The target is RelE, an addiction module toxin from Candidatus Staskawiczbacteria. The site is a mostly helical surface beside the N-terminal strand, with an aromatic patch bordered by acidic residues and glutamines.

Target sequence: MKILFNKRFDKTFKKMPLKLRIKFYQQIELFQENPTNQQLNNHALSGQYFGYRSIDVSGDVRAIFKETDINTVRFMDIGTHSQLYG

Starting nanobody: QVQLQESGGGTVQPGGSLKLSCSAAPESTVFILVMGWFRQAPGQEREFVAGIRLGYGRTYYADSVKGRFTISRDNAMNAVYLQMNSVKAEDTAVYYCAAAEAVSGRRTPEDYDYWGQGTQVTVSS

Predicted structure:
């Protein structure tokens, strides 16, 4: 599976504490092995976020992505629930 | 693109120790998930030495170095290290750092996306 990151994700990610960045690397390792791993809580979003999916990173922190084709995903943003949805 | 830079190569006596370092200069759009070491002696194919997954830190070793070499990482520095202990003459080679964006397959050169320029390790008395 090919995983891409948009520029907004990269900007936000660079500013996150090291502990959260390491946790994201761990979640991406699980994602590449099996995107349905229960530890990811990978699920579709609805309403204004229709067409996007979410995985958990740590605590209230989520990473938002979309599927661009059958073997490619693009991570769009990362943040707490309020940072992403509020 | 990822730029890999090795250091720490040199001459070491049989039974001695040497520590190699490799750092990745991160590009903002590229995530490196695996780093590893390969080596190549004159007239030989490039062979796998050790690898590490940067998420959970799972390590992999060639049988020929298992128990003597240890790969480790520094996630803050995007760096990996190869601690070479109990070195033998057969460990003489150019050592290459390698990096991959995906976690599947990790023991062949074709599994890796980026390569360093190499650092010489010579085991001699």
């Amino acid at each position: 599976m090919k995983i891409l990151f948009n520029k907004r994700f990269d900007k936000t990610f660079k500013k996150m504490p090291l502990k959260l960045r390491i946790k994201f690397y761990q979640q991406i390792e699980l994602f590449q092995e099996n995107p349905t791993n229960q530890q990811l809580n990978n699920h579709a979003l609805s309403g204004q976020y229709f067409g996007y999916r979410s995985i958990d990173v740590s605590g209230d922190v989520r990473a938002i992505f979309k599927e661009t084709d059958i073997n490619t995903v693009r991570f769009m943003d990362i943040g707490t629930h309020s940072q992403l949805y509020g | 693109q990822v730029q890999l830079q090795e250091s720490g190569g040199g001459t070491v006596q049989p039974g001695g120790s040497l520590k190699l370092s490799c750092s990745a200069a991160p590009e903002s759009t590229v995530f490196i998930l695996v780093m590893g070491w390969f080596r190549q002696a004159p007239g030989q194919e490039r062979e796998f030495v050790a690898g590490i997954r940067l998420g959970y830190g799972r390590t992999y070793y060639a049988d020929s170095v298992k128990g003597r070499f240890t790969i480790s990482r520094d996630n803050a520095m995007n760096a990996v290290y190869l601690q070479m202990n109990s070195v033998k003459a057969e460990d003489t080679a150019v050592y290459y750092c390698a990096a991959a964006e995906a976690v599947s397959g990790r023991r062949t050169p074709e599994d890796y996306d980026y390569w360093g320029q190499g650092t010489q390790v010579t085991v001699s008395s």

All structures and binding effects described here were computed, and none was measured in an experiment. Numbering is sequential along each chain and does not follow an antibody scheme.

In the starting model, CDR1 placed F31 against target F5, F13, F24 and Y25, S28 and T29 at target D10, and L33 against target I28 and Q32. In CDR2, R53 formed salt bridges to target E29 and E33, with G55 and Y56 alongside. CDR3 reached target Q32 through E101 and V103. Each variant was made from the template, meaning the best design so far, and its edits were carried forward only if predicted binding improved.

The first variant combined Y56→R with V103→R and was predicted to bind worse. Binder Y56 had rested on target Q26 and L30 with a backbone hydrogen bond to E29, while binder V103 had packed against target Q32. The variant had no reliable modelled pose, so there was no evidence that either arginine used the nearby acids, and the loss could not be assigned to one edit.

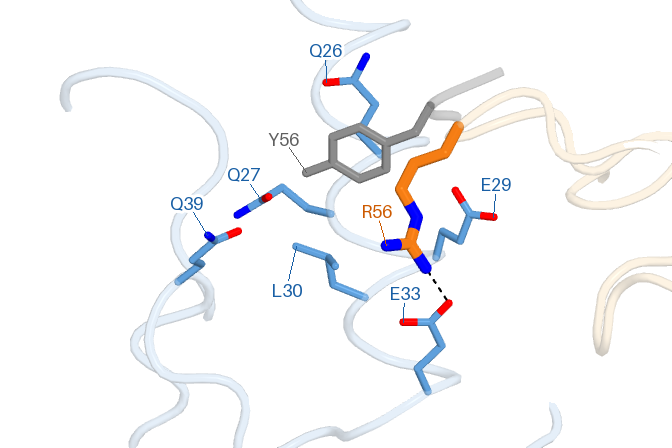
Binder Y56→R near target Q26, E29, L30 and E33, with the old side chain gray, the new one orange and target residues blue. Only one of the repeated predictions is pictured each time, with dashes for its possible hydrogen bonds; some don't hold up in repeat predictions, and the text doesn't count them.

T29→G together with A102→K was predicted to strengthen binding, and both edits entered the template. Binder G29 kept the backbone hydrogen bond to target D10, and neighbouring S28 gained a hydrogen bond to the same acid. Binder K102 packed against target Q32, which alanine had only grazed. Glycine may have let CDR1 settle more comfortably, or the longer lysine may have supplied useful surface.

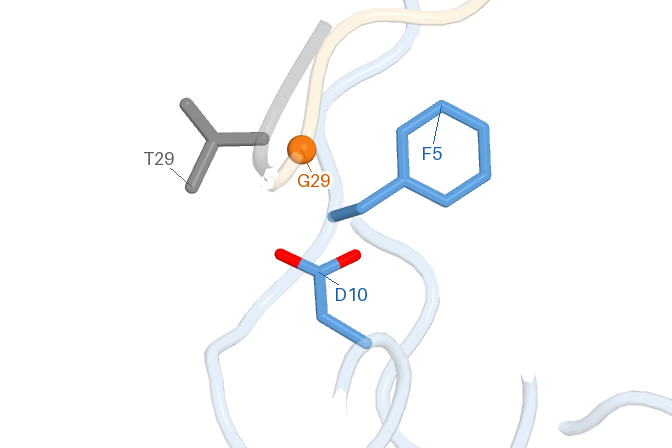
Binder T29→G beside target F5 and D10.

G55→A alone was expected to reduce affinity. The alanine kept the backbone hydrogen bond to target Q26 and added packing on Y25 and Q26. However, binder R53 lost its salt bridge to target E33, and binder Y56 lost both its backbone bond to target E29 and its contact with L30. The added methyl group probably displaced the loop, costing more than it gained locally.

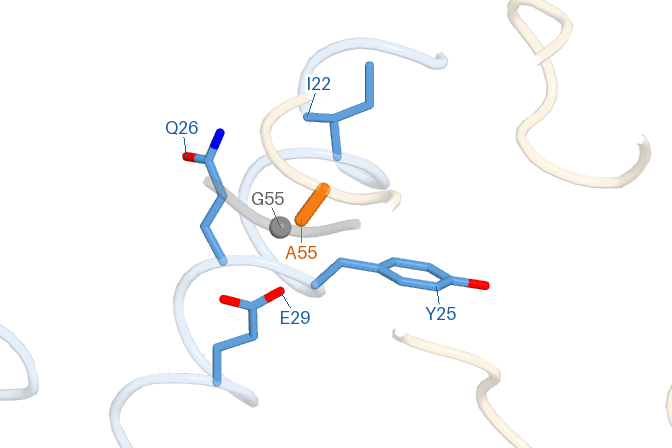
Binder G55→A with target I22, Y25, Q26 and E29.

G55→R, also alone, gave a much poorer predicted binder. Glycine had hydrogen-bonded to target Q26 through the backbone, whereas the arginine variant could not be placed with confidence. Together with the alanine result, this suggested that CDR2 lay too close to the helix here to accommodate a side chain easily.

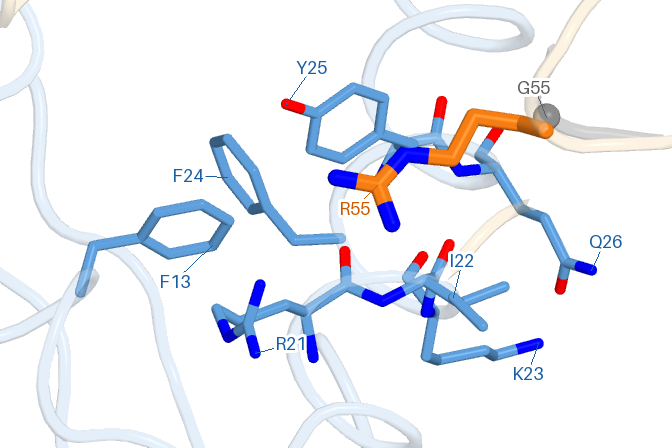
Binder G55→R laid onto the template's pose, near target I22, Y25 and Q26.

E101→M left predicted binding about the same, so the template kept its glutamate. Both residues made the backbone hydrogen bond to target Q32. A main-chain contact can survive a large change in side-chain chemistry, which probably explained why removing the charge mattered so little.

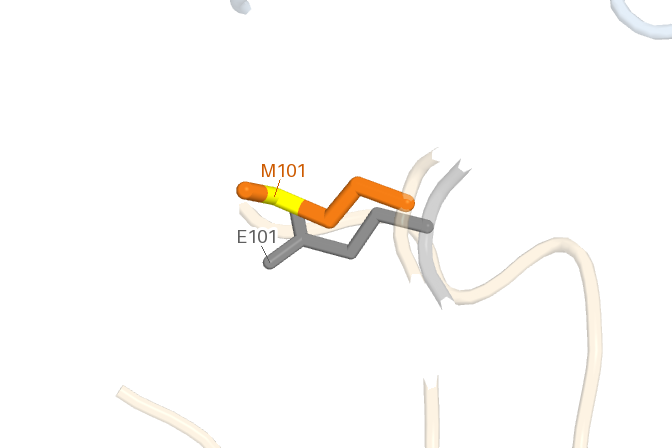
Binder E101→M, with no target residue close enough to be drawn.

Pairing F31→V with G55→A was predicted to weaken binding greatly. In the template, binder F31 touched target F5, F9, F13, F24 and Y25, and binder G55 bonded to target Q26. No dependable pose emerged for the variant. Valine may have been too short to cover the aromatic patch, adding to the penalty already seen for G55→A.

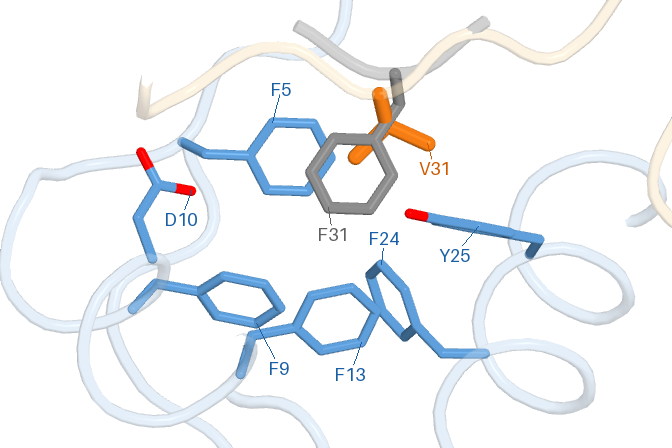
Binder F31→V among target F5, F9, F13, F24 and Y25.

With R53→K and K102→W, the nanobody was predicted to bind far worse. Binder R53 had bridged target E29 and E33, and binder K102 had lain against target Q32, but the new contacts were too uncertain to read. Lysine keeps the charge while lacking arginine's broad guanidinium group, so it may have spanned the acids poorly. The bulky tryptophan could equally have been responsible.

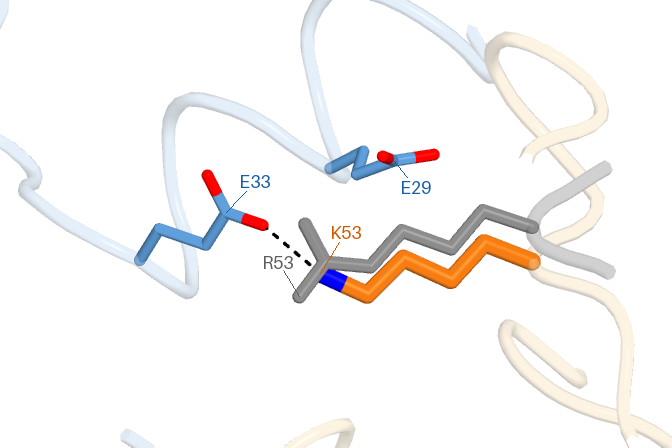
Binder R53→K beside target E29 and E33.

F31→I plus Y56→W made a poorer predicted binder. Binder I31 still touched target F5, F24 and Y25 but no longer reached F9 or F13. Binder W56 packed on target Q26 and E29 and hydrogen-bonded to E29, while losing L30. Elsewhere, binder L54 gained contact with target Y25, but binder R53 and V103 stopped packing on target E29 and Q32, respectively. Thinner coverage of the aromatic patch was one plausible cause.

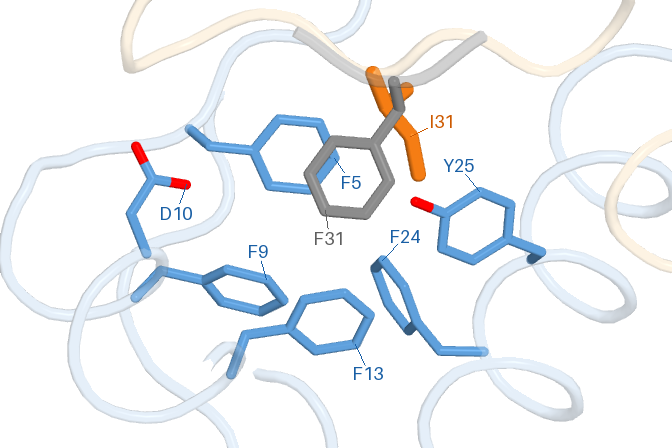
Binder F31→I with target F5, F9, F13, F24 and Y25.

The combination of G29→E, F31→E and R53→L was expected to reduce affinity sharply. The original residues had contacted target D10, the aromatic patch and the E29/E33 pair, respectively, and the variant had no trustworthy pose. The chemistry looked unfavorable throughout, since it put an acid near an acid, charged a hydrophobic contact and removed a salt-bridging cation.

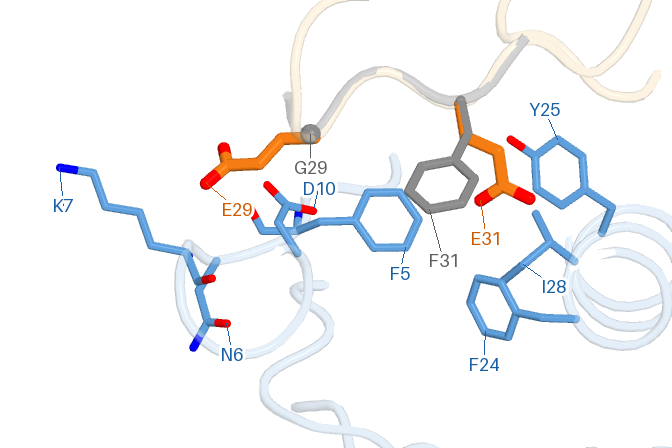
Binder F31→E and G29→E laid onto the template's pose, near target F5, D10, F24 and Y25.

S28→R with R53→G was predicted to weaken binding. Binder S28 had hydrogen-bonded to target D10, and binder R53 had paired with target E29 and E33. The variant's placement was uncertain. An arginine near D10 might seem attractive, but any benefit apparently failed to offset deleting the side chain at binder position 53.

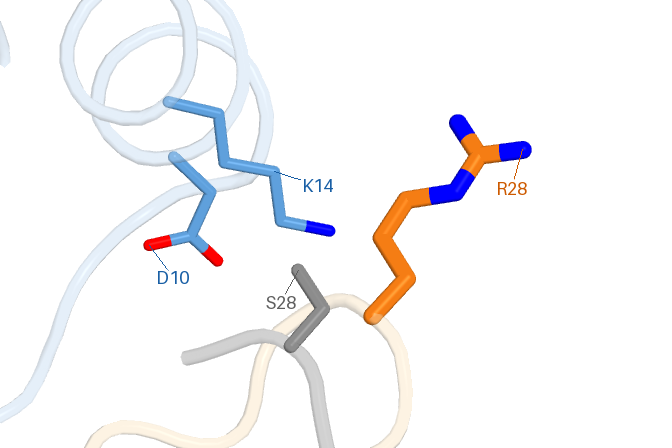
Binder S28→R near target D10 and K14.

A variant carrying G55→A, K102→A and V103→L was predicted to bind much worse. Binder G55 had bonded to target Q26, binder K102 and V103 had both packed on target Q32, and V103 had also touched target E29. No convincing complex was obtained. The drop exceeded that for G55→A alone, suggesting that the CDR3 edits added a cost in this combination.

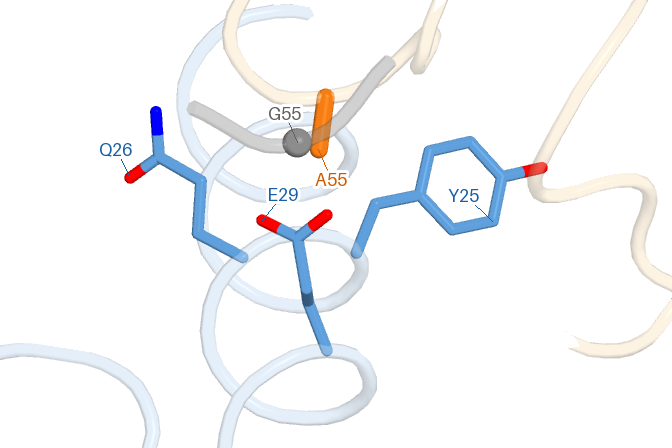
Binder G55→A beside target Y25, Q26 and E29.

F31→M on its own was expected to enhance affinity, and it joined the template. Methionine retained contact with target F5, F13, F24 and Y25 while giving up F9, so the contacts alone did not explain the gain. Its flexible, unbranched chain and polarizable sulfur may have fitted among the aromatic rings more easily than a rigid phenyl group.

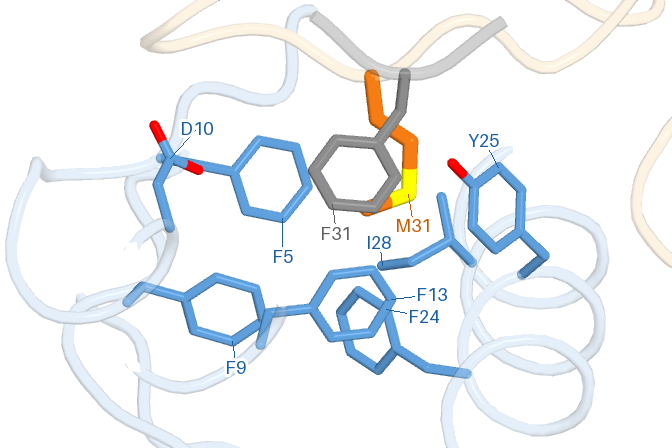
Binder F31→M among target F5, F9, F13, F24 and Y25.

Y56→S, R58→T and Y114→G together produced a better predicted binder, which became the template. Binder S56 traded tyrosine's packing on target Q26, E29 and L30 for side-chain and backbone hydrogen bonds to E29. Binder G55 also gained a backbone bond to that glutamate. Binder positions 58 and 114 had no persistent target contact before or after, making serine the most visible explanation, although its effect was not isolated.

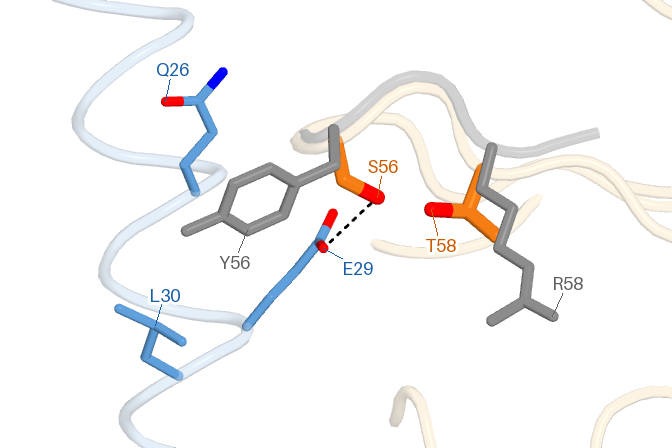
Binder Y56→S and R58→T with target Q26, E29 and L30.

After E101→L and K102→N, the design was predicted to bind better, and both edits were kept. Binder L101 preserved the backbone hydrogen bond to target Q32. Binder N102 only brushed target M1 and Q32, where lysine had packed on Q32, but binder V103 now packed against that glutamine. A small adjustment of CDR3 may therefore have mattered more than direct contact by either new side chain.

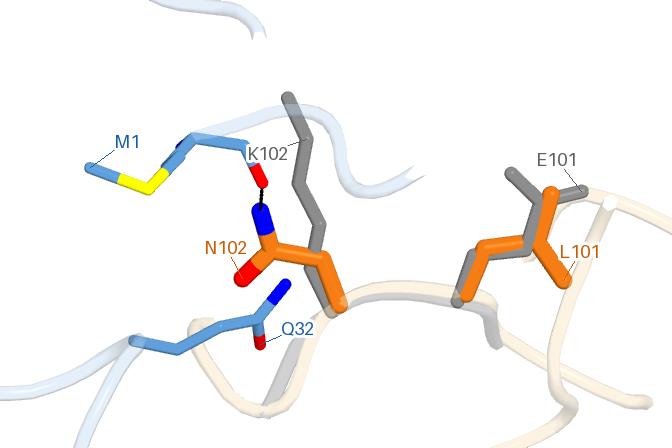
Binder K102→N and E101→L near target M1 and Q32.

G29→T, M31→I and L101→E were jointly predicted to weaken binding substantially. Binder G29 had by now acquired a backbone-to-backbone hydrogen bond with target F5, and threonine kept this but lost the bond to D10. Binder I31 held on to target F5 and Y25 while exchanging F13 and F24 for I3 and I28. Binder E101 retained the bond to target Q32, so the visible changes pointed toward CDR1.

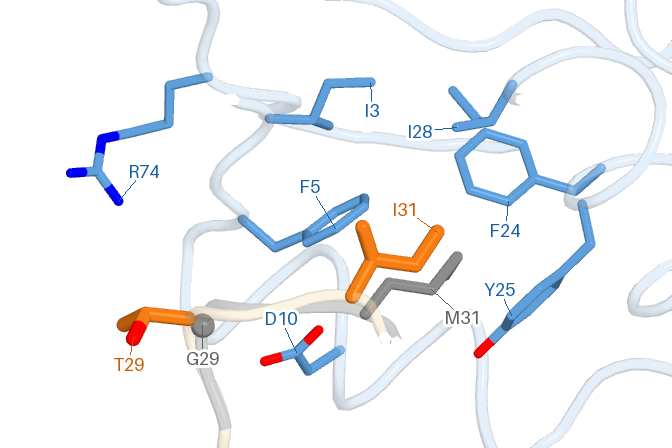
Binder M31→I and G29→T with target I3, F5, D10, F24, Y25 and I28.

Combining L33→P, L54→N and L101→I gave a far poorer predicted binder, and its pose shifted. Binder P33 kept target Y25 but lost I28, binder N54 stayed on Y25, and binder I101 touched target F5 instead of bonding to Q32. Binder I32 gained a backbone bond to target Y25, but binder G29 lost its bonds to target F5 and D10, and binder R53 lost target E33. Proline may have distorted the end of CDR1, though the other edits could also have contributed.

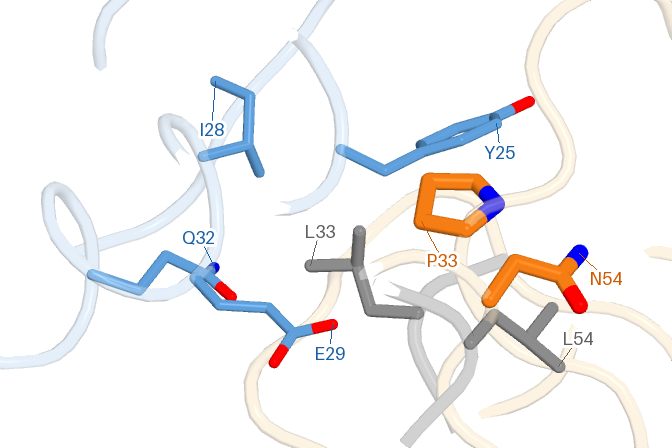
Binder L33→P and L54→N near target Y25, I28, E29 and Q32.

G29→M, R53→Y and N102→I were expected to reduce affinity by a wide margin. In the template, binder G29 bonded to target F5 and D10, binder R53 paired with the target's glutamates, and binder N102 made only glancing contact. The variant could not be positioned reliably. Tyrosine cannot replace those salt bridges, and methionine may have crowded the close approach of CDR1.

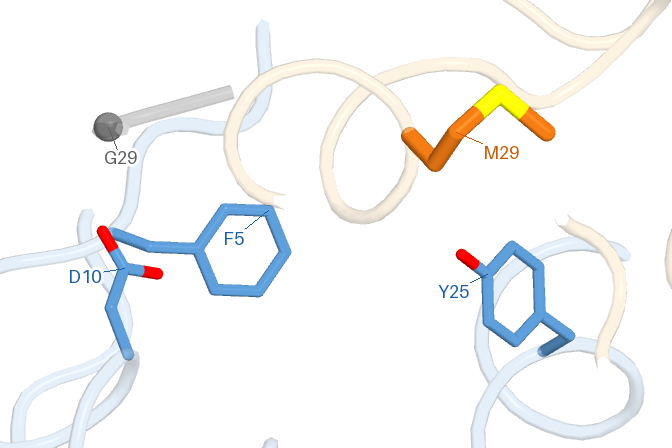
Binder G29→M laid onto the template's pose, beside target F5, D10 and Y25.

N102→K with R106→L made no appreciable difference to predicted binding, and the template stayed as it was. Like asparagine, binder K102 only skimmed target Q32, and binder position 106 had no lasting contact in either form. Binder V103 lost its packing on Q32, which suggested that this contact was not decisive by itself.

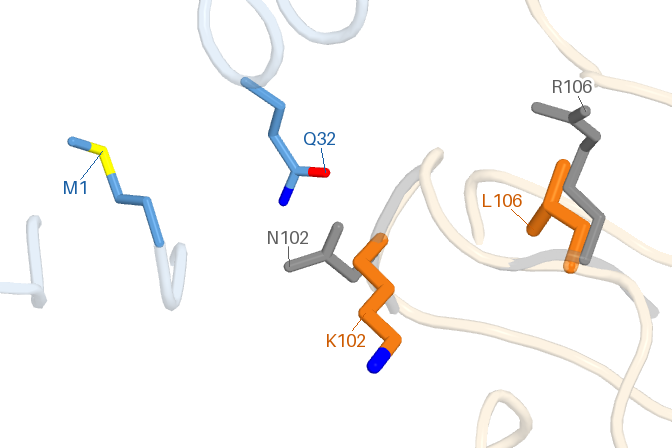
Binder N102→K and R106→L with target M1 and Q32.

The variant with S28→D, M31→I and L54→Y was predicted to bind far worse. Binder D28 formed a salt bridge to target K14, where serine had hardly touched target D10, and binder Y54 packed on target Y25 as leucine had. Binder I31 kept target F5, F13 and Y25 but lost F24. A poor fit of the branched isoleucine would agree with the earlier variants, although that edit was never tested alone.

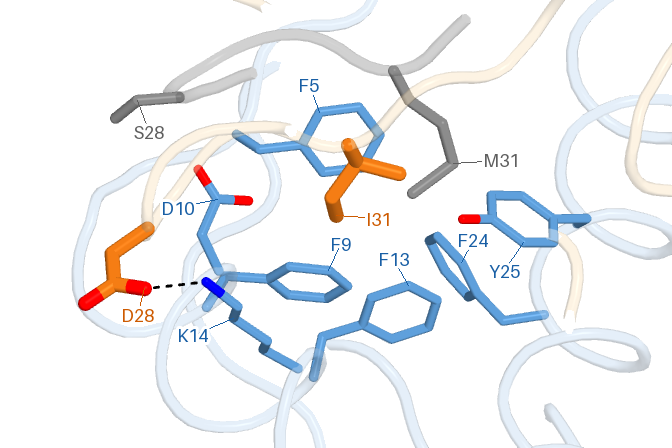
Binder M31→I and S28→D near target F5, D10, F13, K14, F24 and Y25.

The best design overall carried T29→G, F31→M, Y56→S, R58→T, E101→L, A102→N and Y114→G relative to the start. It was predicted to bind far better than the starting nanobody, with a confidently modelled interface.

Final nanobody: QVQLQESGGGTVQPGGSLKLSCSAAPESGVMILVMGWFRQAPGQEREFVAGIRLGSGTTYYADSVKGRFTISRDNAMNAVYLQMNSVKAEDTAVYYCAAALNVSGRRTPEDYDGWGQGTQVTVSS

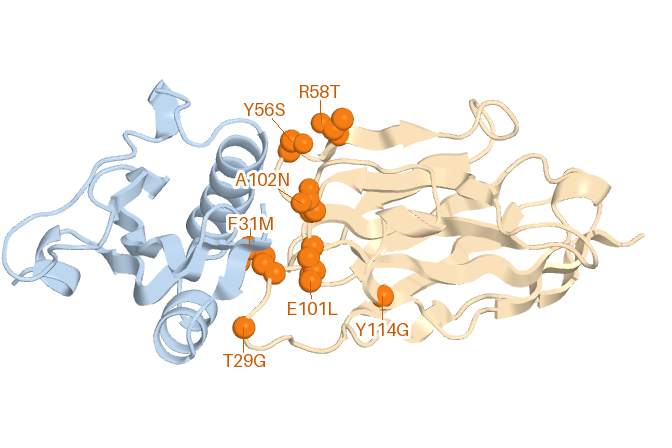
The whole final complex, with the target pale blue, the binder pale orange and side chains that differ from the start as orange spheres.

Against this target, the predictions favored a flexible hydrophobic residue on the aromatic patch, flanked by close backbone contacts. Methionine did best at binder position 31, covering target F5, F13, F24 and Y25, and phenylalanine was workable. Binder L33, L54 and framework M77 extended the packing around target Y25. Glycine at binder position 29 accompanied backbone bonds to target F5 and D10.

On the polar side, the predictions favored binder R53 for target E29 and E33, glycine at binder position 55, and a small hydrogen-bonding serine at 56. In CDR3, L101 and V103 held target Q32 through backbone bonds, with some freedom of side chain at binder positions 101 and 102.

The clearest thing to avoid was a side chain at binder position 55, where both single edits weakened predicted binding. With less certainty, because the edits came in groups, the predictions also argued against valine, isoleucine or glutamate at binder position 31, larger residues at 29, proline at 33 and replacing R53.